A glutamate on one strand of the target, a DUF1488 domain-containing protein from Alphaproteobacteria, offers a partner both a charged side chain and a backbone available for hydrogen bonding. The binder facing it is a nanobody of 121 residues. All structures and binding effects described here come from computational prediction, not from experiment.

Target sequence: MIDFPNHSRSYDQTRRAVRFWGHDSAIEASFFIDEGALMRIQPGVHATESGLLNAFDCNRDLICATAARKYVRGSRGSYDLLAGDF

Starting nanobody: QVQLVETGGGLVQPGGSLRLSCTASGFTFSKSRMHWVRQAPGKGLEWLSGIFPNGGNTFYADSVKGRFTISRDNAKNTLYLQMNSLQPDDTAVYFCAKSNDDYDTNGFAYWGQGTQVTVSS

Numbering is sequential along each chain. The glutamate, target E28, forms a salt bridge with R33 in the binder's CDR1 and hydrogen bonds with S99 and G107 in CDR3. The binder's R33 and F52 rest against target W21, while its framework residues L45 and W47 meet target S25, A26, P5 and H23. Each round mutates the working design, the best binder so far.

Round 1 combines F52->Y in CDR2 with D101->N and T105->N in CDR3. F52 lies against target S8 and W21, D101 has no steady partner, and T105 grazes target G77. Our calculations indicate that the set disfavors complex formation. No reliable pose emerges, and the cost cannot be assigned to any one mutation.

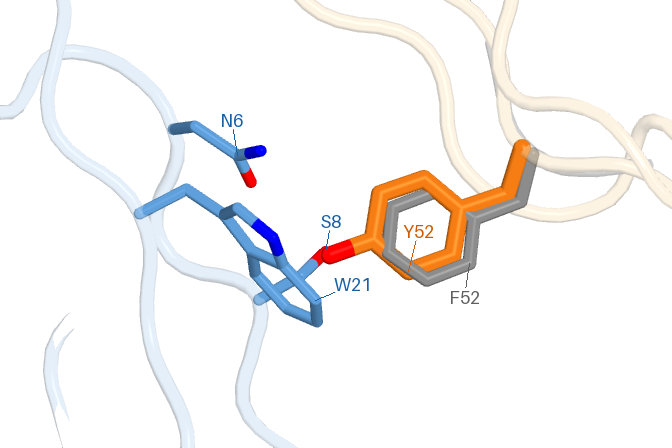
F52->Y beside target N6, S8 and W21, with the old side chain gray, the new one orange and target residues blue. In every panel, a dashed line is a polar contact in that particular model; the text goes by what most predictions agree on, which may be fewer bonds.

Round 2 pairs F52->L with F59->D, replacing the CDR2 rings that cover target N6, S8 and W21. The mutant is predicted to engage the target less tightly than the working design does. Its placement is uncertain, though lost aromatic packing is a plausible cause.

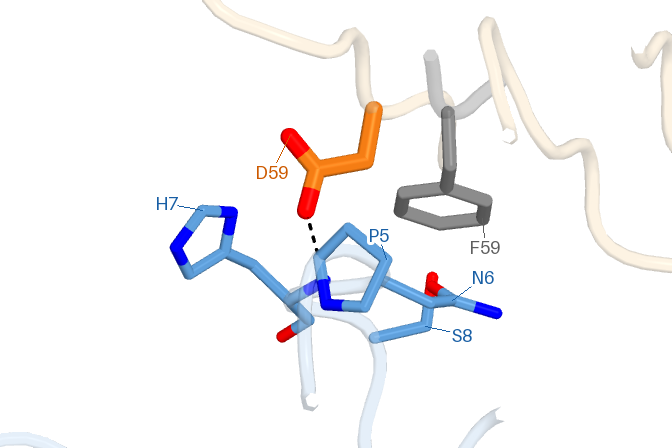
F59->D beside target P5, N6, H7 and S8.

Round 3 makes F52->L alone, exchanging the ring on target S8 and W21 for a branched chain. According to the structural model, this decreases binding. No dependable pose results, but hydrophobic character alone appears insufficient here. The starting nanobody remains the working design.

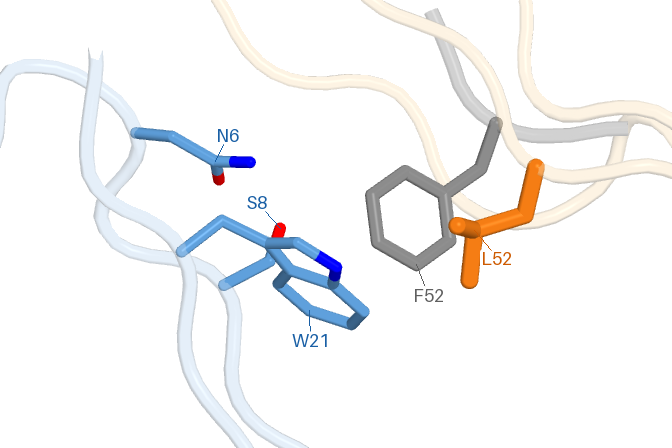
F52->L beside target N6, S8 and W21.

Round 4 replaces the same ring through F52->N and adds D104->Y at a CDR3 position with no steady contact. The pair leaves the nanobody a stronger predicted binder, and both mutations are kept. N52 hydrogen-bonds to target S8, Y104 pairs backbones with target G77, and neighboring Y103 now rests on target S78 and hydrogen-bonds to target D80. The gain may reflect a better polar match in CDR2, a better seated CDR3, or both.

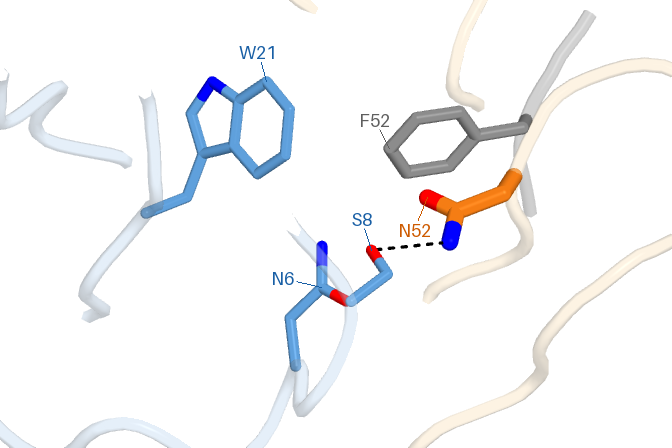
F52->N beside target N6, S8 and W21.

Round 5 applies R33->Y to the arginine that leans on target W21 and forms a salt bridge with target E28. Our calculations indicate that this strongly disfavors complex formation. The model cannot place the mutant with confidence. Tyrosine could pack against tryptophan, but it lacks the positive charge that probably anchors CDR1 to the glutamate.

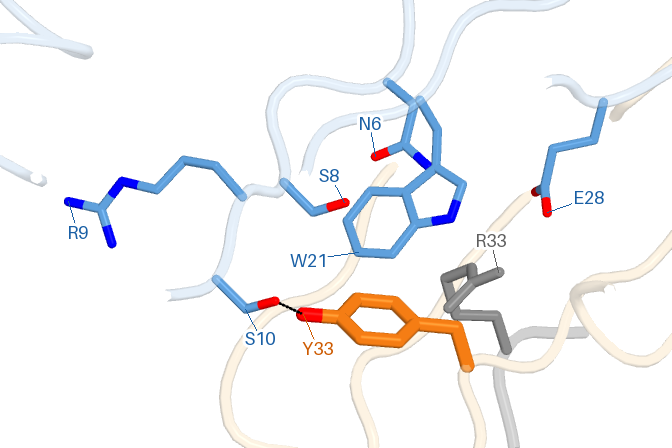
R33->Y with nearby target residues including W21 and E28.

Round 6 makes F108->I in CDR3, where the ring touches target H23, A26 and E28. The mutant is expected to engage the target far more tightly, and it becomes the working design. I108 retains only the E28 contact, while binder D101 gains packing against target R19. The smaller side chain may let the loop settle, although the contacts hardly explain so large a gain.

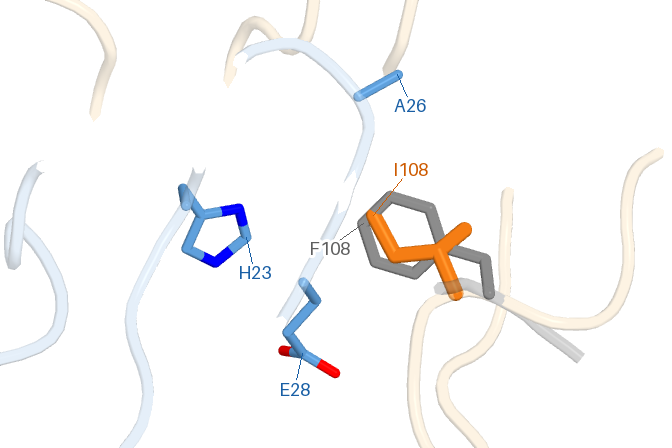
F108->I beside target H23, A26 and E28.

Round 7 introduces D101->I. The aspartate, though close to the like charge of target E28, now holds target R19 through packing, a salt bridge and a backbone hydrogen bond. According to the structural model, the mutation sharply decreases binding. No reliable pose is found; a branched hydrocarbon is presumably a poor partner for the arginine.

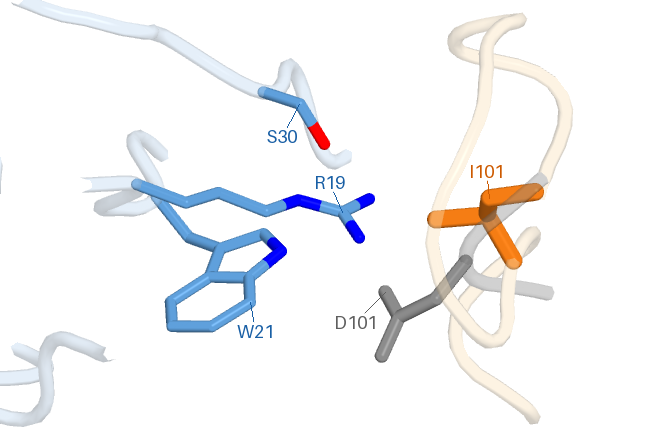
D101->I beside target R19, W21 and S30.

Round 8 makes Y103->P. The tyrosine lies against target R15, F32 and S78, with hydrogen bonds to S78 and D80. The mutation leaves the nanobody a much weaker predicted binder. Proline only brushes target R19 and F32. Binder D101 loses its packing and backbone bond with R19, and binder R33 comes near that like charge, suggesting that the disturbance spreads beyond the missing ring.

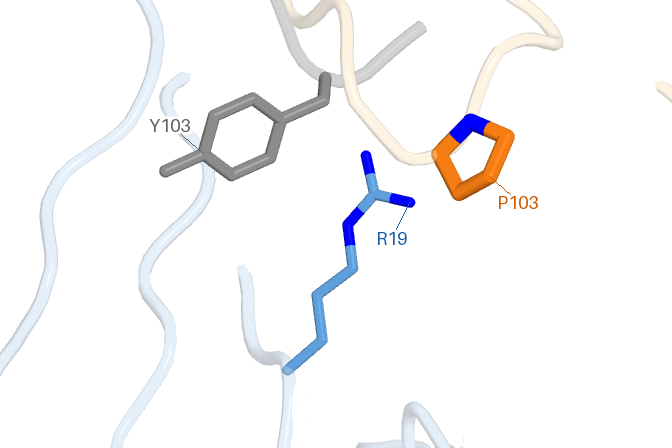
Y103->P near target R19, with the old binder laid onto the new pose.

Round 9 joins N57->D and T58->A in CDR2 with D102->S in CDR3. N57 grazes target S8, D102 grazes target R19, and T58 has no steady contact. Our calculations indicate that the set favors complex formation, and all three are carried forward. D57 and A58 have no lasting partners, S102 lightly touches target R19 and S78, and binder D62 approaches the like charge of target D3. These contacts do not explain the improvement.

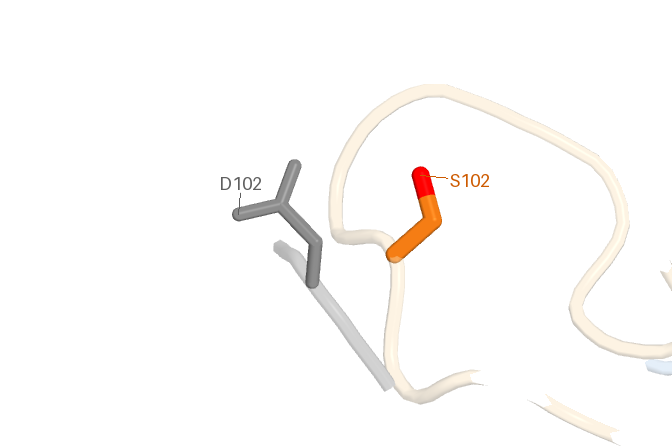
D102->S, with no target residue close enough to be drawn.

Round 10 pairs D101->N with G107->P. D101 contacts target R19, and G107 bonds backbone to backbone with target E28. The mutant is predicted to engage the target far less tightly than the working design does. N101 has no steady contact, although binder S102 picks up a backbone bond to R19. P107 skims target A26 and I27, and binder N106 lets go of target I27 and E28. Proline lacks an amide hydrogen, which may break the backbone pairing, but either mutation could contribute.

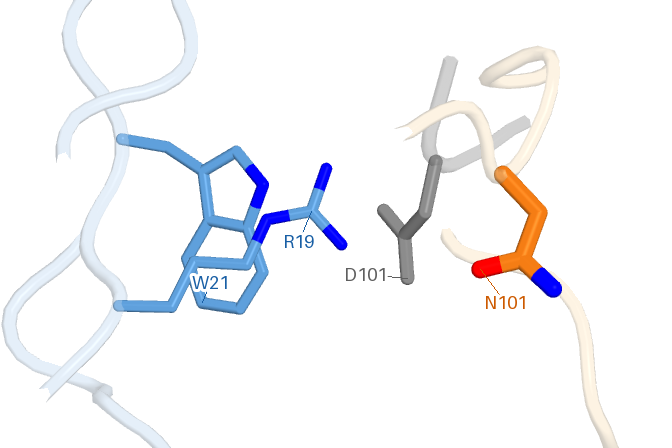
D101->N beside target R19 and W21.

Round 11 makes Y103->T, replacing the phenol that spans target R15, F32, S78 and D80. According to the structural model, this decreases binding. T103 finds no steady partner, although binder D101 gains a salt bridge to target R19. Threonine's hydroxyl probably sits on too short a side chain to reach D80.

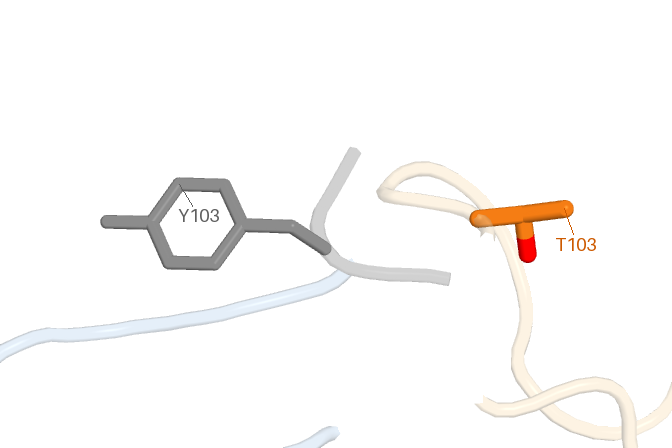
Y103->T, with the old binder laid onto the new pose and no target residue close enough to be drawn.

Round 12 introduces Y103->F, keeping the ring that lies on target F32 but deleting its hydroxyl. The mutation leaves the nanobody a weaker binder in the prediction. F103 merely grazes target R15, and binder N106 and G107 lose their bonds to target E28, while the D101 salt bridge appears again. The hydroxyl may hold the ring in place by bonding to target D80.

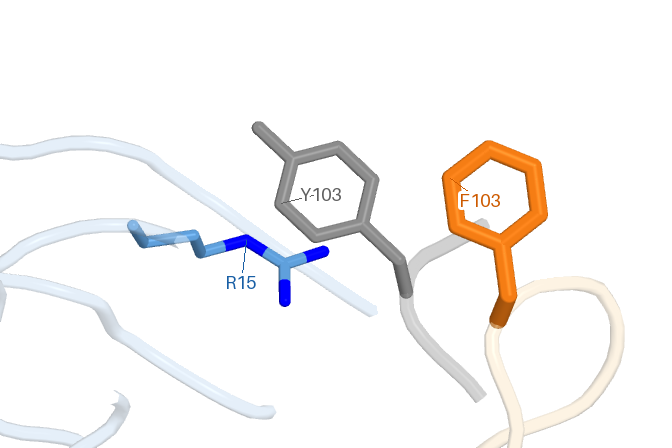
Y103->F near target R15, with the old binder laid onto the new pose.

Round 13 combines N52->E, Y103->P and I108->F. In the working design N52 hydrogen-bonds to target N6, Y103 occupies the patch around target F32, and I108 rests on target E28. Our calculations indicate that the combination strongly disfavors complex formation. E52 keeps the N6 bond and touches target S8, F108 meets target A26 and E28, and P103 holds target F32 and S78 but not R15 or D80. Rounds 6 and 8 suggest that both CDR3 mutations are costly; the effect of E52 is unresolved.

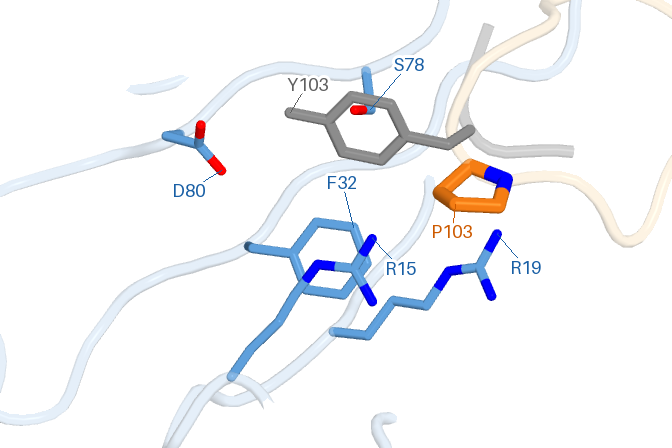
Y103->P beside target R15, R19, F32, S78 and D80.

Round 14 makes Y103->H, placing a smaller polar ring where tyrosine reaches from target F32 to D80. The mutant is expected to engage the target far less tightly than the working design does. H103 only skims target R15, and binder N106 loses its bond to target E28, though D101 gains its salt bridge. Histidine seems unable to match tyrosine's reach and packing.

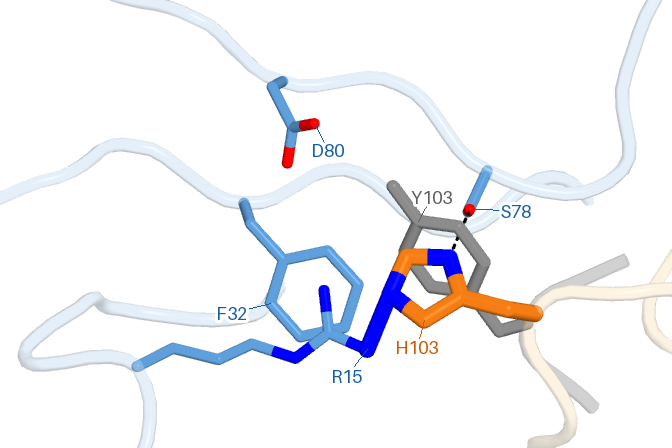
Y103->H beside target R15, F32, S78 and D80.

Round 15 tries Y103->L at the same patch of target R15, F32, S78 and D80. According to the structural model, binding decreases. L103 makes only glancing contact with R15, and the added D101 salt bridge again fails to compensate. Nonpolar bulk apparently cannot replace a ring that also hydrogen-bonds.

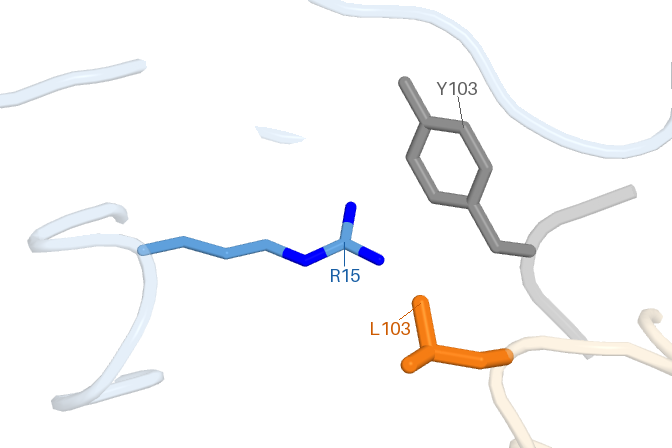
Y103->L near target R15, with the old binder laid onto the new pose.

Round 16 brings together S99->G, S102->N and Y103->P. S99 hydrogen-bonds to target E28, S102 brushes target R19 and S78, and Y103 fills its usual patch. The set leaves the nanobody a much weaker predicted binder. G99 and N102 only graze E28 and R19 respectively, P103 retains contact with target F32 and S78, and binder N106 shifts from target I27 toward target A29 and S30. Proline alone was costly earlier, and losing the serine's bond may add to that.

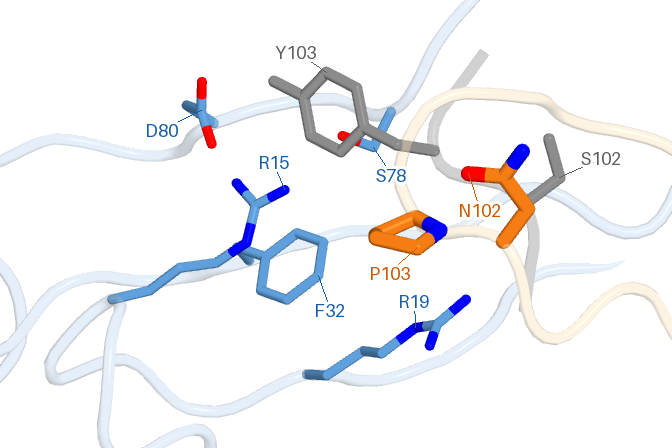
Y103->P and S102->N beside target R15, R19, F32, S78 and D80.

Round 17 alters every CDR through H35->K, N52->H and T105->R. H35 lightly touches target H23 and E28, N52 bonds to target N6, and T105 grazes target G77. Our calculations indicate that these mutations strongly disfavor complex formation. Larger side chains may crowd the interface, but without a trustworthy pose the cause remains open.

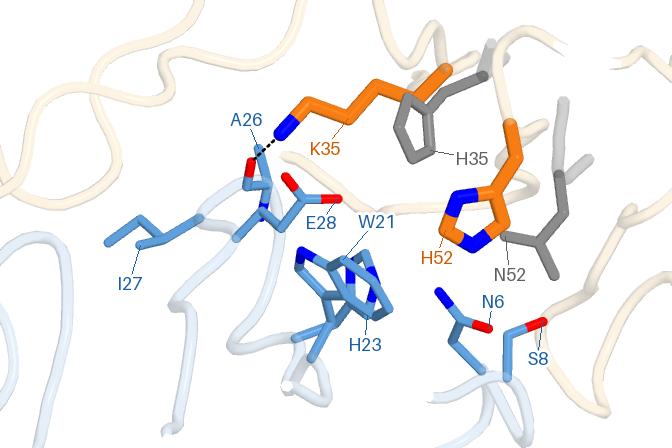
N52->H and H35->K with target residues including N6, W21, H23 and E28.

Round 18 combines H35->E, D101->Y and G107->H. H35 sits at the edge of target H23 and E28, D101 holds target R19, and G107 pairs with the E28 backbone. The mutant is predicted to engage the target far less tightly than the working design does. No reliable pose emerges. Repulsion from E28 and added bulk in CDR3 are both possible causes.

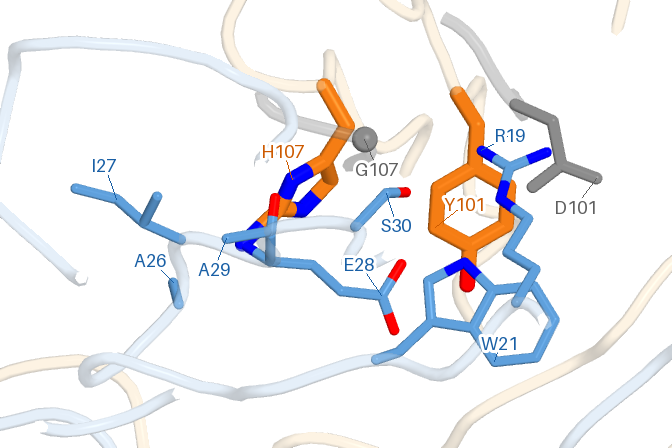
D101->Y and G107->H with target residues including R19, W21, I27 and E28.

The best design overall is that of round 9, carrying F52->N, N57->D, T58->A, D102->S, D104->Y and F108->I. It is predicted to bind far better than the starting nanobody, and its interface is modelled with confidence.

Final nanobody: QVQLVETGGGLVQPGGSLRLSCTASGFTFSKSRMHWVRQAPGKGLEWLSGINPNGGDAFYADSVKGRFTISRDNAKNTLYLQMNSLQPDDTAVYFCAKSNDSYYTNGIAYWGQGTQVTVSS

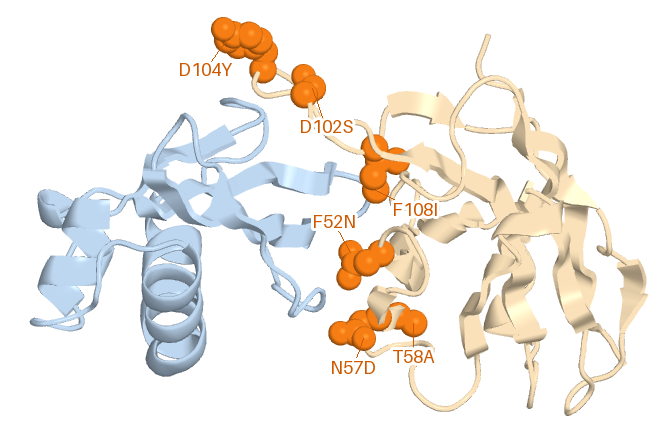
The whole final complex, with the target pale blue, the binder pale orange and side chains that differ from the start as orange spheres.

The predictions favor a binder that surrounds target E28 with a positive R33, a hydrogen-bonding S99, backbone bonds involving N106 and G107, and isoleucine rather than phenylalanine at 108. They also favor aspartate at 101 against target R19, and tyrosine at 103, which combines packing on target R15, F32 and S78 with a bond to D80. Binder L45, W47 and F59 supply packing around target A26, H23 and P5. Asparagine suits position 52 near target N6, although its benefit is not separated from that of Y104. The predictions argue against replacing Y103, even with phenylalanine, and against trading the charges at 33 and 101 for bulky neutral side chains. Proline or bulk at 107 also looks risky, though each is tried only alongside other mutations.